# Shaping a nanobody against a Bacteroides DUF1579 protein

Let's begin with a tryptophan. It sits on a strand of our target, a DUF1579 domain-containing protein from Bacteroides, and offers a broad aromatic surface to the 113-residue nanobody we start with.

Target sequence: MKNLFLSTMIILSMLLGTSEMRAQTTEAQLNQVELLKQYFGTWKSDYKDTTYVFVMTAYGKGMQVNFKASTKGKVIWQCKQVWGYDKESDKILGMLLNRASSSTSFYVSWFISKNVNETIEYVVRNDGKLEKTNSQWKEDFKSRDMFIQSHMINNKTVSMRTFMRVK

Starting nanobody: QVQLQESGGGLVQPGGSLRLSCAASGTSTFTFLVGWYRQAPGKERELVASITYSGNAGYAESVEGRFTISRDNVKNTLYLQMNSLKPEDTAMYYCRDFQSGSWGQGTQVTVSS

Co-folded model of the target and the binder:
Amino acid sequence: MKNLFLSTMIILSMLLGTSEMRAQTTEAQLNQVELLKQYFGTWKSDYKDTTYVFVMTAYGKGMQVNFKASTKGKVIWQCKQVWGYDKESDKILGMLLNRASSSTSFYVSWFISKNVNETIEYVVRNDGKLEKTNSQWKEDFKSRDMFIQSHMINNKTVSMRTFMRVK
Amino acid sequence: QVQLQESGGGLVQPGGSLRLSCAASGTSTFTFLVGWYRQAPGKERELVASITYSGNAGYAESVEGRFTISRDNVKNTLYLQMNSLKPEDTAMYYCRDFQSGSWGQGTQVTVSS
């Protein structure tokens, strides 16, 4: 009787646990501010004659980013970005500026898991409202020192880049 | 991987306008960062303008205010509108997709009276 009761409770607990854990745990609330810290540092990706460099540093509960693309030592594109945590949406909001900006990009970003961040790109309409674009980004932190960045357009991956941490 | 073809070059008088086009073909689309370069005789190839997928553009100082880069992500085409052309704009113009590393063959722009 004692052993049968324990076996029954264990089996029932396992079945209920798996079902309720999936329904109740619905991926526990991720700490977006803490997970954002995975970006901090300098990151490099090389492809053919082009080098991509992110310099990402903390600023309050957010971060600031300097990004450069260079070929043969000459800068071909660069921007500054600022990213801030928004408590009401529990999202990380971003804005991109370049040197000769004729337009400004806005981003809504969040970690969907401990290692994966998703970003939606927005532009400003003539009426001043944000309009979602067909451009999406994903960063997948494979380790402390490596992430893979994917760019998707119309739900198709159009590029993937491996970024490695630099000292 | 991405094959690029420029068009729209030609001979124009100072103060005139031209619109260059660059079509991407094959099974691929333009990626995140694309741009226009130019090369005048005896000079190095120099960046003229670049643009992101969402339309965030940058320009060389020498063309800012006169040239406008744009892209049509549906037609997979890159444009360069060149206004108030000067003799020093005379060059071979090339498009490039920076992430694929592809170059076009070029189109000649000649500005002379």

Our structures are computed rather than measured, and every verdict on binding comes from a prediction of the interface. Numbering runs sequentially along each chain, with no antibody scheme.

That tryptophan is the target's Trp77, and the binder's Leu33 and Thr52 rest against it. Substitutions are always in the binder, and each design is compared with the baseline, our best so far.

## F98M

We start in CDR3, where Phe98 lies against target Ile76 and hydrogen-bonds through its backbone to target Tyr52. With methionine here, the modelled interface deteriorates. No reliable pose emerges, perhaps because a flexible chain cannot stand in for a flat ring.

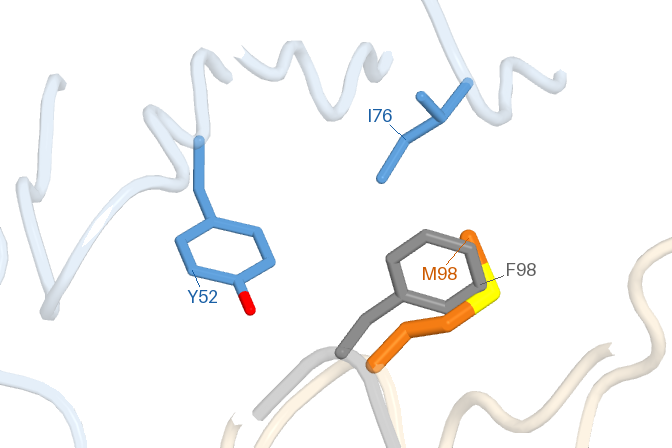
F98M beside target Tyr52 and Ile76, with the old side chain gray, the new one orange and target residues blue. These views use one predicted model apiece and draw its polar contacts as dashes; the text counts only contacts that most of the models share.

## A57P

Ala57, in CDR2, only grazes target Trp77, Asn98, Ala100 and Ser101. The proline design is more likely to bind, by the model, and becomes the baseline. Pro57 meets target Ser101 and makes a backbone hydrogen bond to target Asn98, while binder Gly55, Phe98 and Gln99 lose contacts. Proline may hold the loop in a useful shape.

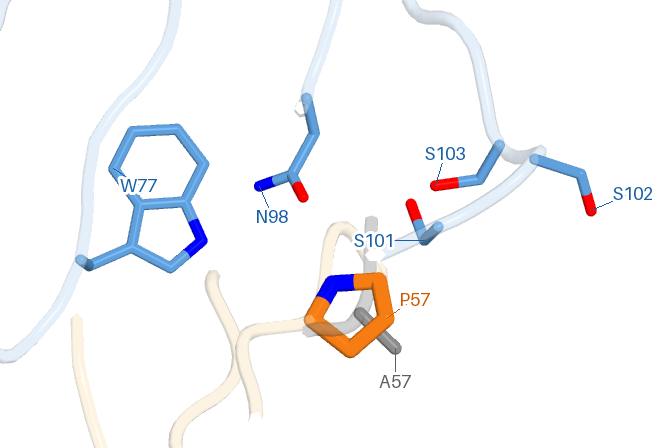
A57P with target Trp77, Asn98 and Ser101 to Ser103.

## S50K

Ser50, also in CDR2, hydrogen-bonds to the backbone of target Ile76. Put lysine there and the modelled interface deteriorates sharply, leaving no dependable pose. A long, charged chain probably cannot fit so close to the strand.

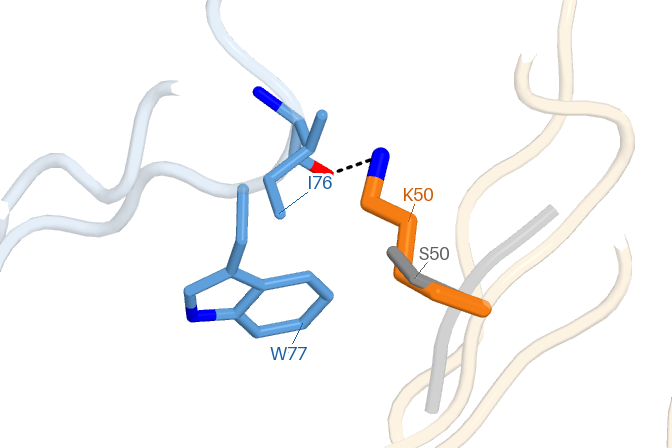
S50K next to target Ile76 and Trp77.

## F98W

Next, tryptophan replaces Phe98, which now touches target Thr71 and Ile76. The modelled interface improves, and we carry this forward. Trp98 keeps the Ile76 contact and hydrogen-bonds to Thr71, while binder Gly55 regains its backbone bond to target Ser103. The likely advantage is an aromatic ring that also carries a hydrogen-bond donor.

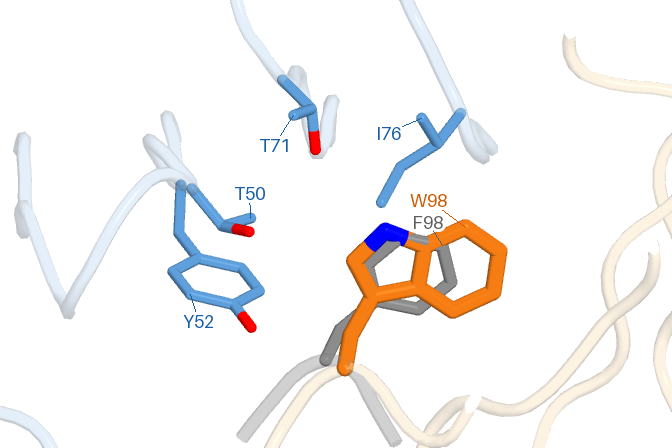
F98W among target Thr50, Tyr52, Thr71 and Ile76.

## S54K

Ser54, in CDR2, hydrogen-bonds to target Glu121. Would lysine suit that acidic neighbor? By the model, this design is far less likely to bind. It finds no convincing pose, which suggests that space matters more here than complementary charge.

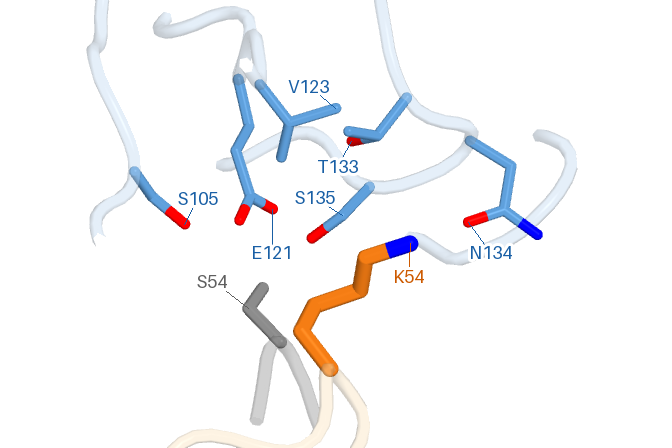
S54K with target Ser105, Glu121 and nearby residues.

## S54G

Glycine removes the serine side chain that reaches target Glu121. The modelled interface deteriorates. Gly54 still bonds to Glu121 through its backbone, but binder Tyr53 loses touch with target Asn134. Without the hydroxyl, and with added flexibility, the loop may sit less securely.

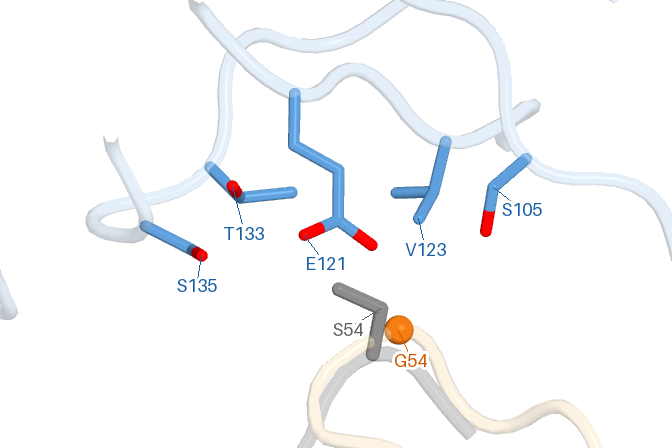
S54G near target Ser105, Glu121 and Ser135.

## P57L

Pro57 rests on target Ala100 in our baseline. Swapping it for leucine makes binding much less likely, by the model, and no pose is trustworthy. Hydrophobicity alone seems a poor replacement for proline's compact, constrained ring.

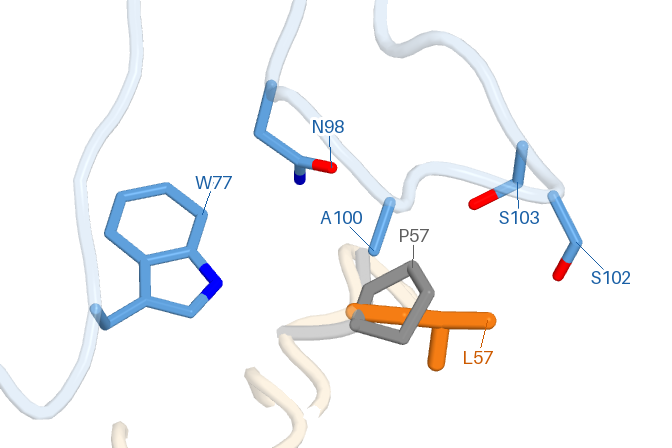
P57L beside target Trp77, Asn98 and Ala100.

## N56R and Y59N

Now two CDR2 substitutions arrive together. Asn56 touches target Leu96 and hydrogen-bonds to target Ser103, Ser105 and, through the backbone, Trp77. Tyr59 leans on target Ala100. The modelled interface deteriorates badly, with no settled pose. Arginine could disrupt the asparagine's polar network, but we cannot separate the two effects.

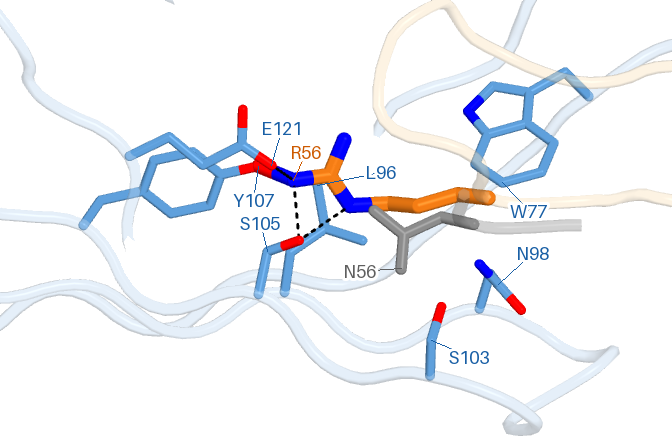
N56R among target Trp77, Leu96, Ser103 and Ser105.

## S54H

Histidine now takes the place of Ser54, the partner of target Glu121. The model makes this design far less likely to bind and cannot place it reliably. With lysine and glycine also falling short, we infer a preference for a small polar side chain.

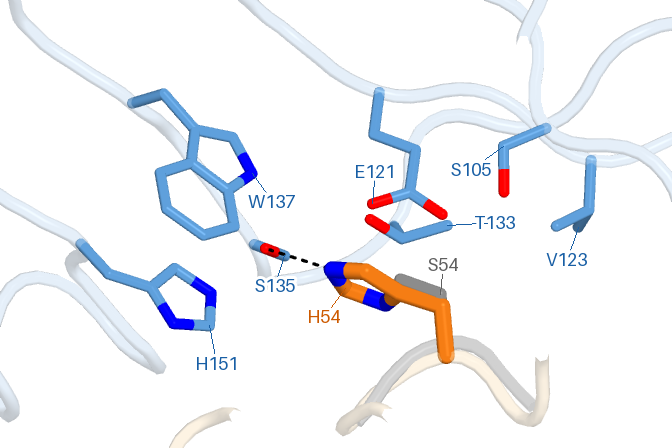
S54H with target Glu121, Ser135, Trp137 and their neighbors.

## T29I and T52N

Thr29, in CDR1, has no lasting target contact, while Thr52, in CDR2, lies on target Trp77. With isoleucine and asparagine in their places, the modelled interface improves, giving us a new baseline.

Ile29 likewise makes no stable contact, and Asn52 stays on Trp77. Around them, binder Thr31 gains a backbone hydrogen bond to target His151 and a contact with target Val158, and binder Phe32 trades His151 for target Tyr52. Binder Leu33 lets go of target Ile76, and binder Gly55 of target Ser103. CDR1 appears to resettle, though we cannot credit either substitution alone.

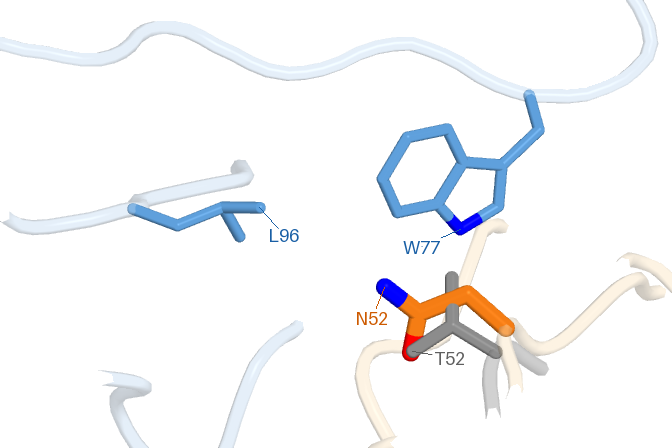
T52N against target Trp77 and Leu96.

## T31N and F32T

These substitutions alter that CDR1 patch, where Thr31 meets target His151 and Val158, and Phe32 touches target Tyr52, Trp137 and Arg161. We see a steep deterioration in the modelled interface and no credible pose. Losing the phenyl ring is a plausible cause, but either change could contribute.

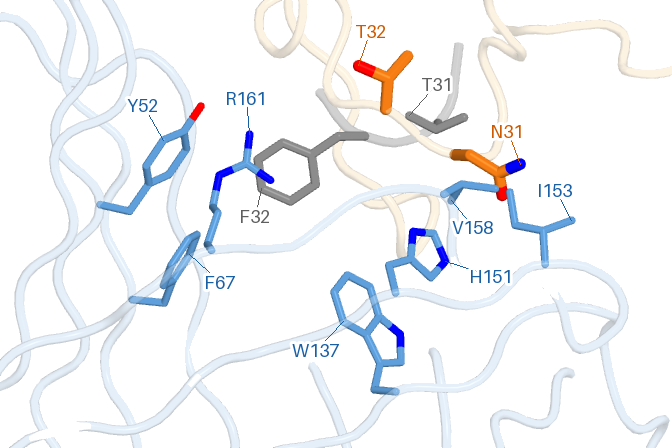
T31N and F32T, laid onto the earlier design's pose, near target Tyr52, Trp137, His151, Val158 and Arg161.

## S50R

This time arginine replaces Ser50 and its hydrogen bond to the target's Ile76 backbone. Binding becomes far less likely, by the model, and the pose is uncertain. As with lysine, length and positive charge seem unwelcome here.

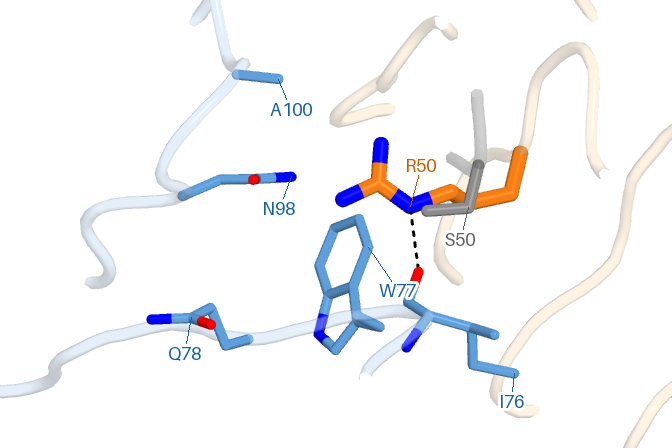
S50R beside target Ile76, Trp77 and Gln78.

## S28G and G58Y

Ser28, in CDR1, makes no consistent target contact, and Gly58, in CDR2, just brushes target Trp77. With glycine at 28 and tyrosine at 58, the modelled interface improves greatly, so both enter the baseline.

Tyr58 spreads across target Val75, Ile76, Trp77 and Gln78. Gly28 stays uninvolved, and binder Phe32 loses target Trp137. Covering that strand with a ring is the likeliest explanation, although neither substitution is tested alone.

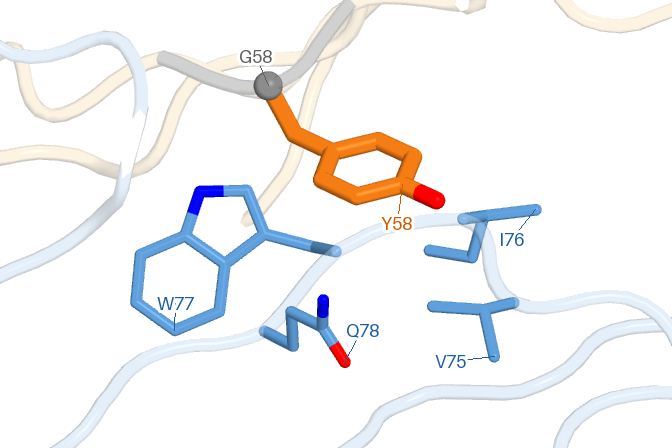
G58Y along target Val75, Ile76, Trp77 and Gln78.

## G55K

Gly55, in CDR2, makes only glancing contact with target Ser103. With lysine, the design is about as likely to bind, by the model, and we keep the baseline. Lys55 is similarly detached, and binder Tyr53 loses target Ser135. The new side chain probably points into solvent.

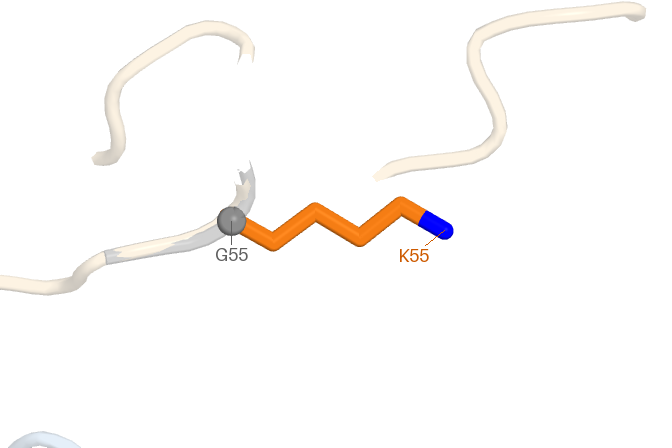
G55K, with no target residue close enough to be drawn.

## L33Q and R96K

Leu33, in CDR1, presses on target Trp77, and Arg96, in CDR3, forms a salt bridge with target Asp49. Glutamine and lysine together make the modelled interface deteriorate severely, with no well-defined pose. Glutamine may weaken the hydrophobic contact, or lysine may miss arginine's geometry despite keeping its charge.

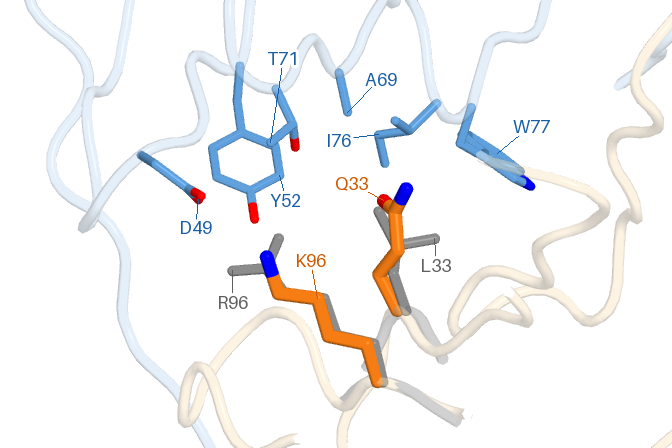
L33Q and R96K, laid onto the earlier design's pose, near target Asp49, Ile76 and Trp77.

## Y59M

Here methionine replaces Tyr59, which touches target Ala100. The modelled interface is essentially unchanged, and the baseline stands. Met59 makes the same contact, so a ring seems unnecessary.

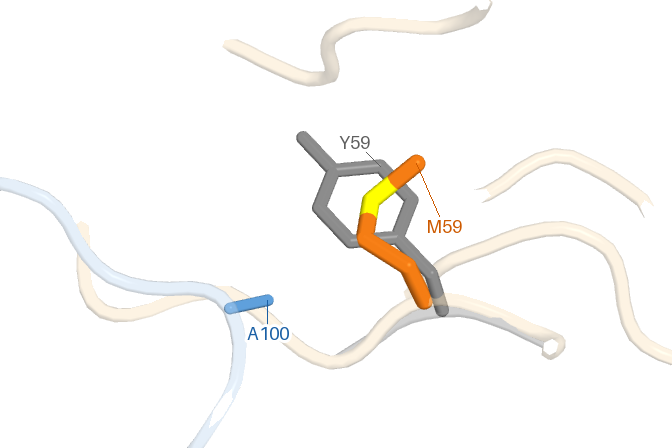
Y59M next to target Ala100.

## P57Q and R96Y

Pro57, on target Ala100, becomes glutamine, and Arg96, paired with target Asp49, becomes tyrosine. By the model, this design is much less likely to bind. Gln57 hydrogen-bonds to target Ser102, but Tyr96 finds no steady partner. One new bond apparently cannot offset losing both the proline and the salt bridge.

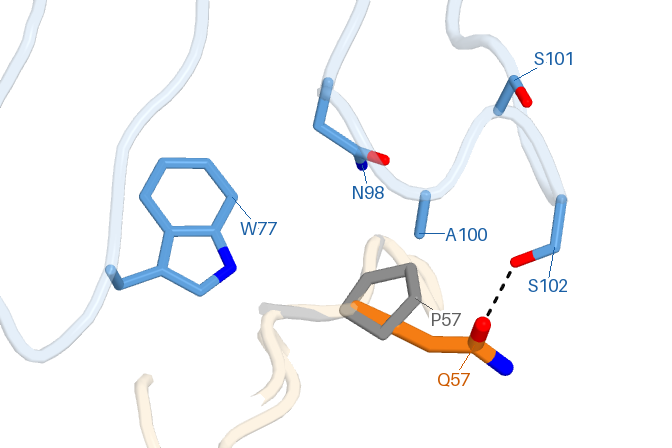
P57Q with target Trp77, Asn98 and Ala100 to Ser102.

## What this target wants

Our best design carries S28G, T29I, T52N, A57P, G58Y and F98W. By the model, it is far more likely to bind than the starting nanobody, and its interface is confidently predicted.

Final nanobody: QVQLQESGGGLVQPGGSLRLSCAASGTGIFTFLVGWYRQAPGKERELVASINYSGNPYYAESVEGRFTISRDNVKNTLYLQMNSLKPEDTAMYYCRDWQSGSWGQGTQVTVSS

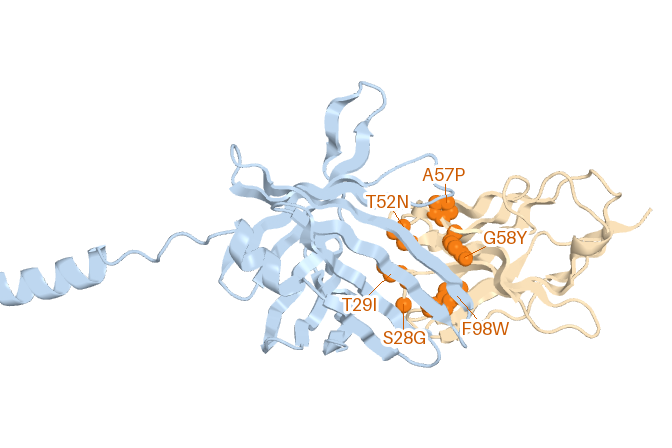
The final complex, target pale blue and binder pale orange, with side chains that differ from the start as orange spheres.

The predictions favor covering the target's strand from Val75 to Gln78. Binder Leu33 and Asn52 meet Trp77, framework Leu47 meets Ile76, and Tyr58 spans the stretch. At binder position 98 they favor tryptophan, which both covers target Ile76 and bonds to target Thr71.

Within CDR2, they favor proline at 57 and small polar serines at 50 and 54, facing the target's Ile76 backbone and Glu121. Binder position 55 tolerates lysine and 59 tolerates methionine, with no predicted gain.

Binder Thr31, Phe32 and Asn56 also look worth keeping, as does the salt bridge from binder Arg96 to target Asp49, though that evidence comes from paired substitutions. Above all, the predictions discourage bulky or basic side chains at binder positions 50 and 54, even beside an acid, along with glycine at 54, leucine at 57 and methionine at 98.